# Side-chain choices in a nanobody against a DUF3467 domain protein

The target was a bacterial DUF3467 domain-containing protein, possibly a single domain of it.

Target sequence: MTTKNDDVSTDVKAGEGAVPPEAVASKIIWNDSNMTSKYANVSNVATTSDEVMFLFGTSTAWNSAQKDVVVNLSDRIIMTPSAAKRFQQVLTRTLEEYEKKFGQLD

Starting nanobody, numbered sequentially along the chain: QVQLVEYGGGSVQAGGYLRLSCVASGSTFPFDLMGWYRQAPGKERELVASIIRNGETYYADSVKGRFTISRDNAKNTVYLQMNSLKPEDTAVYYCAANRGVLPKKIYWGQGTQVTVSS

Backbone model:
Amino acid sequence: MTTKNDDVSTDVKAGEGAVPPEAVASKIIWNDSNMTSKYANVSNVATTSDEVMFLFGTSTAWNSAQKDVVVNLSDRIIMTPSAAKRFQQVLTRTLEEYEKKFGQLD
Amino acid sequence: QVQLVEYGGGSVQAGGYLRLSCVASGSTFPFDLMGWYRQAPGKERELVASIIRNGETYYADSVKGRFTISRDNAKNTVYLQMNSLKPEDTAVYYCAANRGVLPKKIYWGQGTQVTVSS
Repeated sequence: MTTKNDDVSTDVKAGEGAVPPEAVASKIIWNDSNMTSKYANVSNVATTSDEVMFLFGTSTAWNSAQKDVVVNLSDRIIMTPSAAKRFQQVLTRTLEEYEKKFGQLD
Repeated sequence: QVQLVEYGGGSVQAGGYLRLSCVASGSTFPFDLMGWYRQAPGKERELVASIIRNGETYYADSVKGRFTISRDNAKNTVYLQMNSLKPEDTAVYYCAANRGVLPKKIYWGQGTQVTVSS
């Protein structure tokens, strides 16, 4: 049902000038033994000079016609700006692949 | 194309119960919110209850404690159990669904009549 994320932006290509002759390729082991799952239909992003903060949560509001729109925040995830940029790139690629298979999202 | 079809409307005496269901078909993408609106003659359509994909719910104050919304994501179906019905619950009940909190499109059913006589 829930797909484990095997496509995370931790791919690092060796491409700088010198490559050590004895370099051993590392593989990523995805350990999910302590992972929890959350549903979110609302997200927001904020920054400081040093950090990017992702806020996730839910709302049951249909539209702005309701008097109060309550968002129940469940998680804040904090990244360095460089890590957040990599996350953006992985998400973009993943959604492009999704759209190729299933049609364009609005 | 996306179709929402309501079932379970009808006539009942005050204090009775009805269970509505709504089956969504023709959607490639999952729905986030599903829910029920109602409209009585001469009144504006009002939100009755809603449920998001993870099961969190909202109820209008007028139905809290009497109505229960639920959904089956595998069947793309939403239900409304209506207990302790009152004449003021008489209305056309519309199923609705969308794919996000600020949706570009809300999908609507054709409506089903609920009549509660005293």

All structures and effects on binding described here were computed, not measured.

## The contacts around target Y39

Design 1 introduced R53W and K104H into the starting nanobody, which served as the first lead. In CDR2, R53 had rested against target Y39, while K104 in CDR3 had met target D106. The pair was predicted to be severely damaging. No reliable binding pose emerged. Both mutations replaced a flexible, positively charged side chain with a ring, but their effects could not be separated.

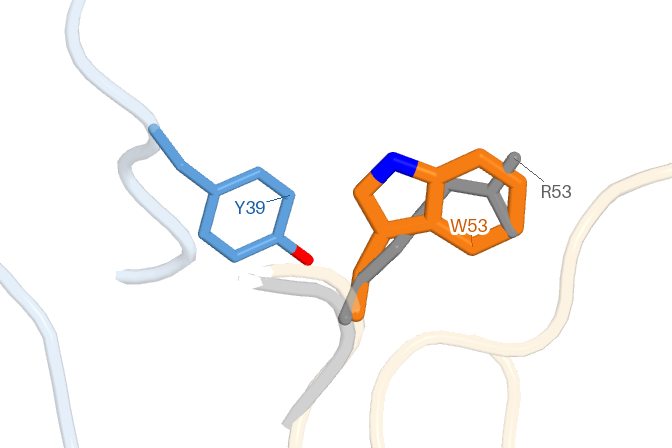
R53W beside target Y39, with the old side chain in gray, the new one in orange and target residues in blue. The close-ups each come from a single predicted structure, whose polar contacts are dashed; the text counts only contacts that most of the models share.

Design 2 carried I52F, at a CDR2 position where isoleucine had nestled against target Y39, T58 and T60. It underperformed the current lead by a wide margin in silico. The nanobody could not be placed with confidence. Since phenylalanine is also hydrophobic, the likely problem was shape: a broad, rigid ring may not have fitted the space that held a compact, branched side chain.

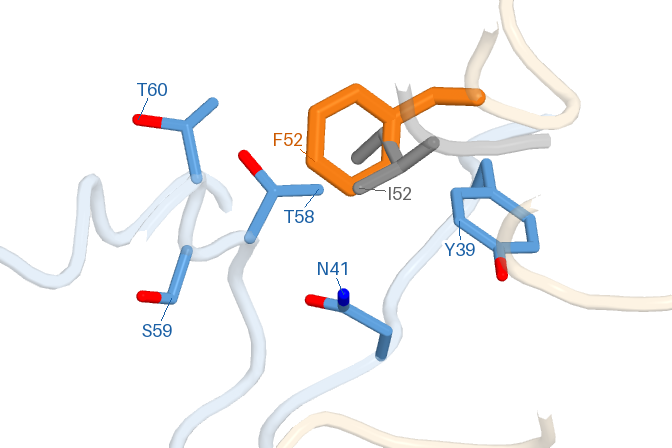
I52F among target Y39, N41, T58, S59 and T60.

Design 3 combined T28I with R53I. Binder T28 had only grazed target F102, and R53 had leaned on target Y39. A large loss in binding was predicted, and the pose was again uncertain. Removing the arginine was a plausible cause shared with design 1, although a second mutation accompanied it each time.

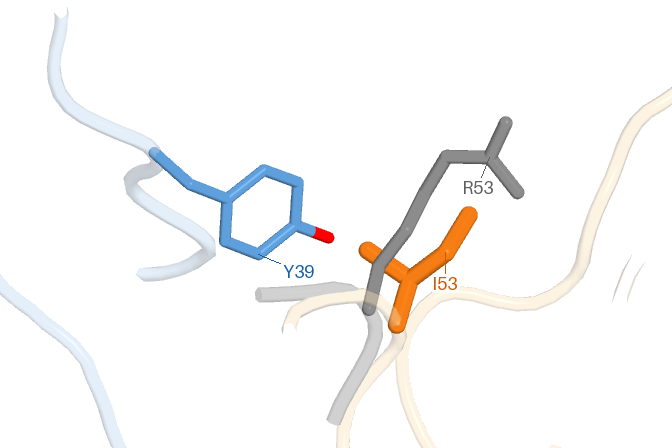
R53I next to target Y39.

## CDR1 and the neighboring contacts

Design 4 paired F29L with V101N. The CDR1 residue F29 had lain against Y98 and F102 of a target helix and the loop residues G103 and L105. In CDR3, V101 had touched target N41 and V42. Together the mutations were predicted to be tolerated, with no clear gain.

L29 retained only target Y98 and L105. N101 formed a backbone-to-backbone hydrogen bond with target N41 and further bonds to target S43, while binder L102 reached target V42. The new polar contacts may have offset the reduced hydrophobic packing. Neither mutation was kept.

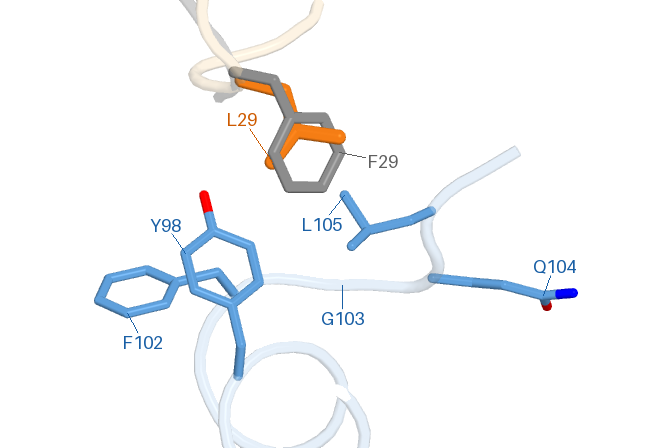
F29L against target Y98, F102, G103, Q104 and L105.

Design 5 made the mutation G35R, at a glycine that had lightly brushed target W62. In silico, it fell far behind the current lead and yielded no dependable pose. Glycine has no side chain, and it probably left room for the target tryptophan that a long, charged arginine would have occupied.

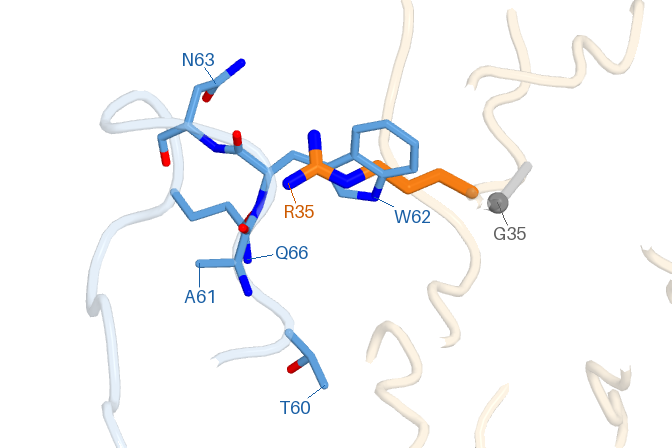
G35R overlaid on the earlier design's pose, near target T60, A61, W62, N63 and Q66.

In design 6, P30Y replaced a CDR1 proline that had made only slight contact with target Y98. The mutation was predicted to be damaging. Y30 found no consistent partner on the target, although binder L102 gained a contact with target N63. The contacts did not explain the decline; proline restricts the backbone and may have helped shape the loop.

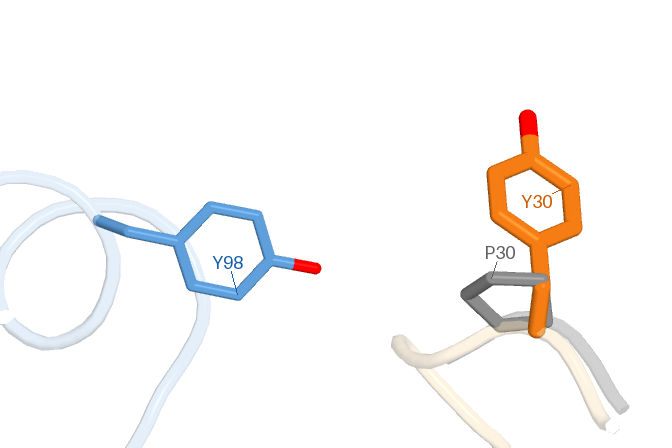
P30Y near target Y98.

## CDR2 and target T58 and T60

Design 7 changed binder Y58, which had skimmed target T60 and Q66, through the mutation Y58E. It performed on a par with the current lead in silico. E58 lay against target T60 and hydrogen-bonded to it, but binder S50 lost its bond to the T60 backbone. One polar contact had apparently been traded for another, and the tyrosine stayed.

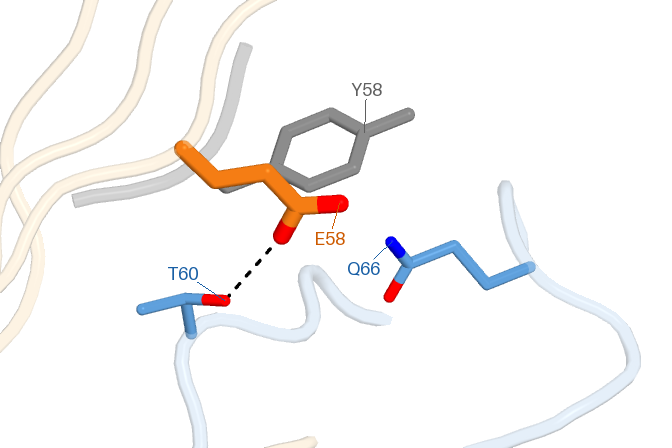
Y58E with target T60 and Q66.

Design 8 used I52D to put a charge where isoleucine had contacted target Y39, T58 and T60. It underperformed in silico. The pose shifted, leaving D52 in only marginal contact with target T58. Binder N54 and N98 gained hydrogen bonds to the backbones of target Y39 and A61, respectively, and binder D32 settled against Y39. However, binder F29 left target Y98 and L105, and the bond from binder S50 to target T60 disappeared. Taken with I52F, this suggested that the site needed both the nonpolar character and the compact shape of isoleucine.

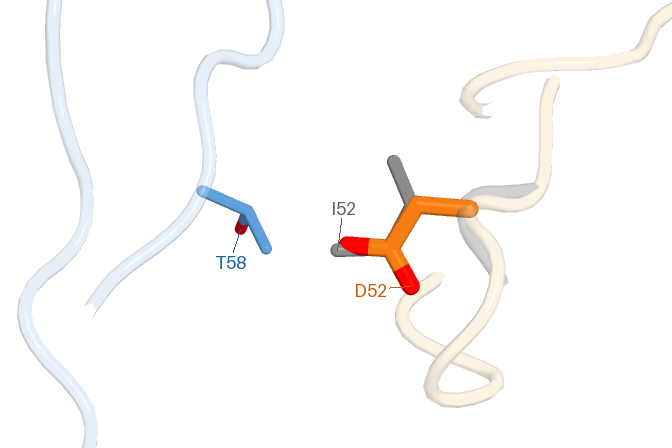
I52D near target T58, with the old binder overlaid on the new pose.

Design 9 placed Y58T at the binder tyrosine that had loosely met target T60 and Q66. Predicted binding was essentially unchanged. The new threonine hydrogen-bonded to target T60 and binder L102 touched target N63, but binder S50 again lost its bond to the T60 backbone. As with glutamate, an added hydrogen bond seemed to bring little when a neighboring one vanished. The mutation was not retained.

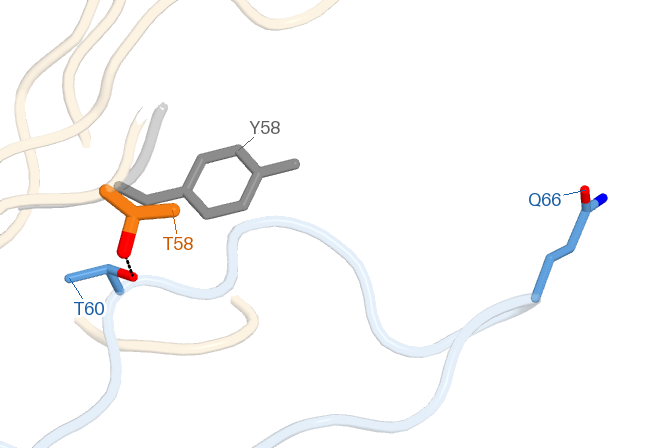
Y58T with target T60 and Q66.

## The target's W62 loop and the surrounding surface

Design 10 carried L33S, at a CDR1 leucine that had pressed against target W62. This design outperformed the current lead in silico and took its place. S33 kept the contact with W62 and added a hydrogen bond to it. Although tryptophan is largely hydrophobic, its ring NH can donate a hydrogen bond, and a small hydroxyl-bearing residue probably satisfied that group without crowding the ring.

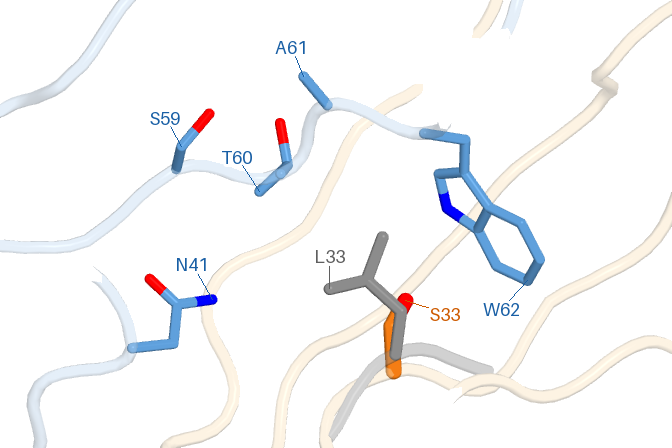
L33S among target N41, S59, T60, A61 and W62.

Design 11 added D32Y and T57V to the new lead. Binder D32 had hydrogen-bonded to target Y39 and N41, whereas binder T57 had just reached target T60. The combination was predicted to be highly damaging. Y32 held no stable target contact, V57 remained peripheral, and binder F29 came away from target Y98, F102 and L105. Loss of the aspartate's hydrogen bonds was the likelier cause, though this design did not isolate it.

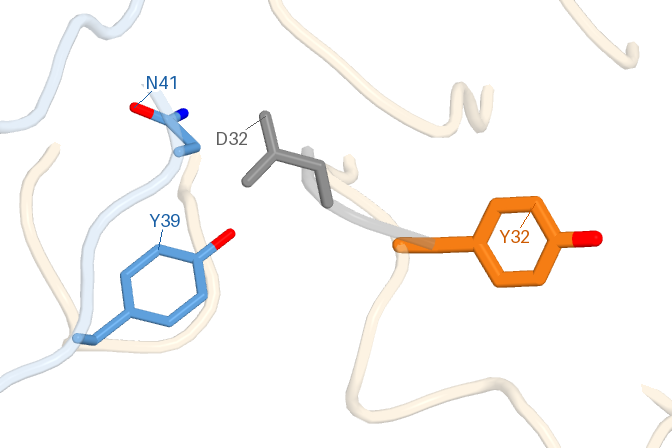
D32Y beside target Y39 and N41.

Design 12 made the mutation F29H, where phenylalanine had covered target Y98 and the stretch from F102 to L105. The change was predicted to be neutral and was not adopted. H29 preserved these contacts, except that with Q104, and hydrogen-bonded to Y98. With the earlier leucine variant, this suggested that the patch accepted several fairly large side chains without rewarding extra polarity.

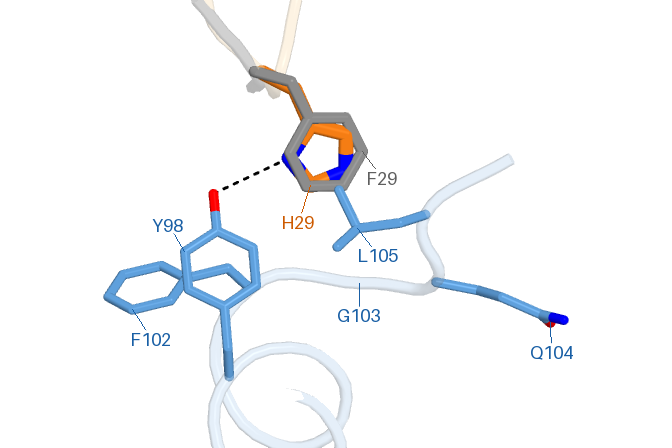
F29H against target Y98, F102, G103, Q104 and L105.

Design 13 joined T57S in CDR2 with P103A in CDR3. Binder T57 had grazed target T60, and in the current lead P103 had rested on target W62. The pair was predicted to be advantageous, and both mutations were carried forward alongside L33S.

S57 still made only slight contact with target T60, A103 brushed target N63, and the framework residue L47 gained a contact with target A65. Smaller side chains or a freer CDR3 backbone may have let the target loop settle against the framework. The contacts gave little further explanation, and neither mutation could be credited alone.

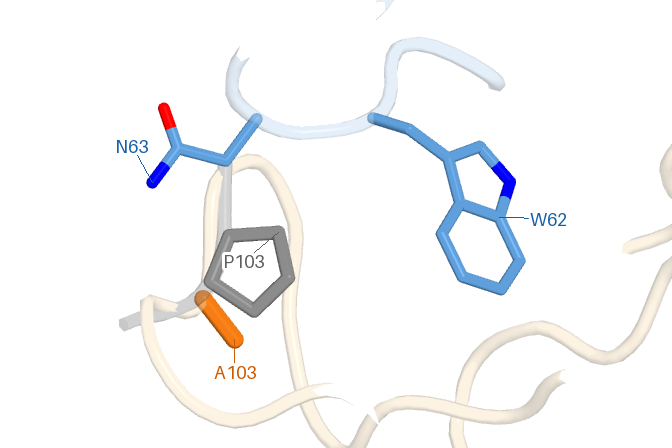
P103A near target W62 and N63.

## Polar positions facing target Y39, N41 and W62

Design 14 combined S33Q with N54I. Binder S33 had touched and hydrogen-bonded to target W62, and N54 had lain against target Y39. The design heavily underperformed the current lead in silico.

Q33 still touched W62 but directed its hydrogen bonds to the backbone of target S59, T60 and A61, while I54 stayed on Y39. Binder Y37, L47 and E56 lost their packing against target W62, A65 and T58, respectively. The longer glutamine may have pushed the loop out of its seat, although N54I could also have contributed.

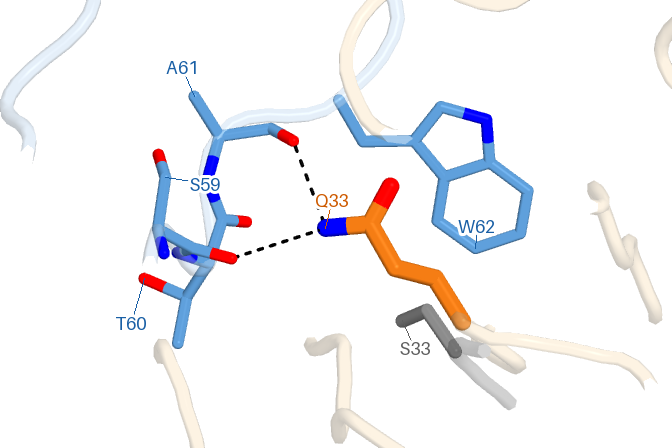
S33Q with target S59, T60, A61 and W62.

In design 15, D32H alone replaced the aspartate that had bonded to both target Y39 and N41. The predicted damage was large. H32 kept a hydrogen bond to Y39 but merely touched N41. Binder V101 also lost target N41 and V42, and binder E56 lost its packing against target T58. In agreement with D32Y, a ring seemed unable to stand in for a short carboxylate that could accept hydrogen bonds from both partners.

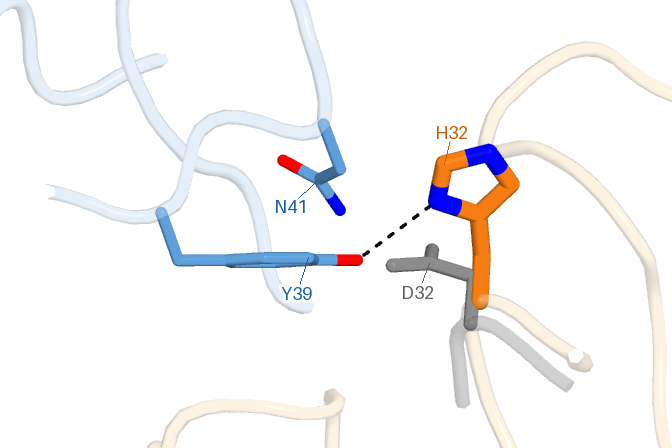
D32H beside target Y39 and N41.

Design 16 brought together S50I and R53V, at binder residues that had contacted target W62 and Y39, respectively. It fared far worse than the current lead in silico, and no credible pose was obtained. Isoleucine may have crowded the tryptophan, or the arginine may have been needed, as in designs 1 and 3. Either or both could have accounted for the result.

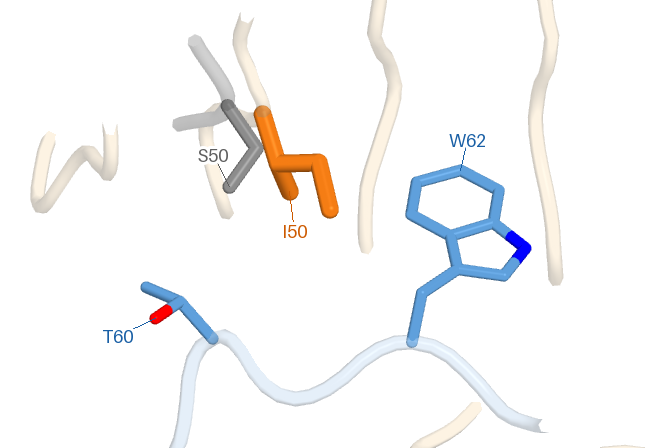
S50I near target T60 and W62.

Design 17 paired S33N with A103V. Binder S33 had lain against target W62 and hydrogen-bonded to it, while A103 had lightly touched target N63. These mutations were predicted to be tolerated, without improving on the current lead, and were not kept. N33 preserved both interactions with W62 and added a bond to the target T60 backbone; V103 remained at the edge of N63. Asparagine, shorter than glutamine, apparently could still reach the tryptophan's polar group without disturbing the loop.

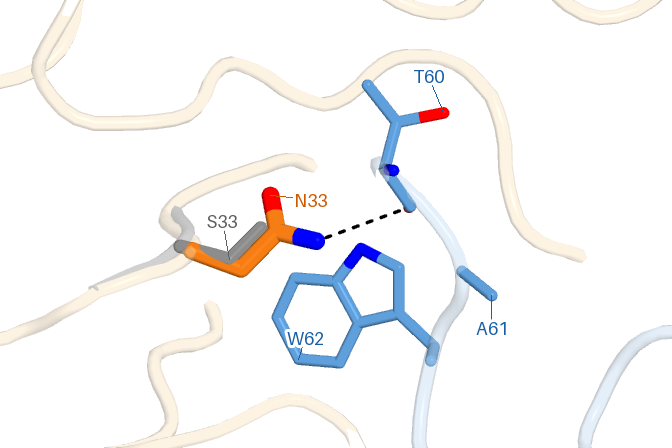
S33N with target T60, A61 and W62.

## What the predictions favor at this interface

The best design overall was design 13, which carried L33S, T57S and P103A. It far outperformed the starting nanobody in silico, although its interface was predicted with only moderate confidence.

Final sequence: QVQLVEYGGGSVQAGGYLRLSCVASGSTFPFDSMGWYRQAPGKERELVASIIRNGESYYADSVKGRFTISRDNAKNTVYLQMNSLKPEDTAVYYCAANRGVLAKKIYWGQGTQVTVSS

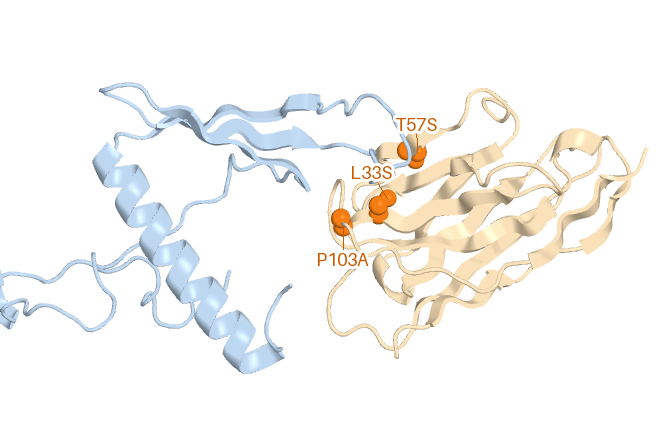
The final complex, with the target in pale blue, the binder in pale orange and the side chains that differ from the start as orange spheres.

The predictions favored enclosing target W62 without crowding it. Binder Y37, L47, S50, A96, N98 and I106 lined this site, which appeared to need glycine at 35 and a short hydrogen-bonding residue, such as serine, at 33. Serine at 57 and alanine at 103 were favored as a pair.

Around target Y39, N41, T58 and T60, the predictions favored aspartate at binder position 32 and isoleucine at 52, with E56 supplying a hydrogen bond to target T58. R53 appeared worth keeping, though it was never changed alone, and P30 was preferred over tyrosine. Binder position 29, which covered the hydrophobic patch around target Y98, was more permissive, as was position 58.

The changes to avoid, by these predictions, were rings at binder position 32, a ring or a negative charge at 52, and long or bulky side chains close to target W62. Extra hydrogen bonds brought no predicted benefit when they came at the cost of existing contacts.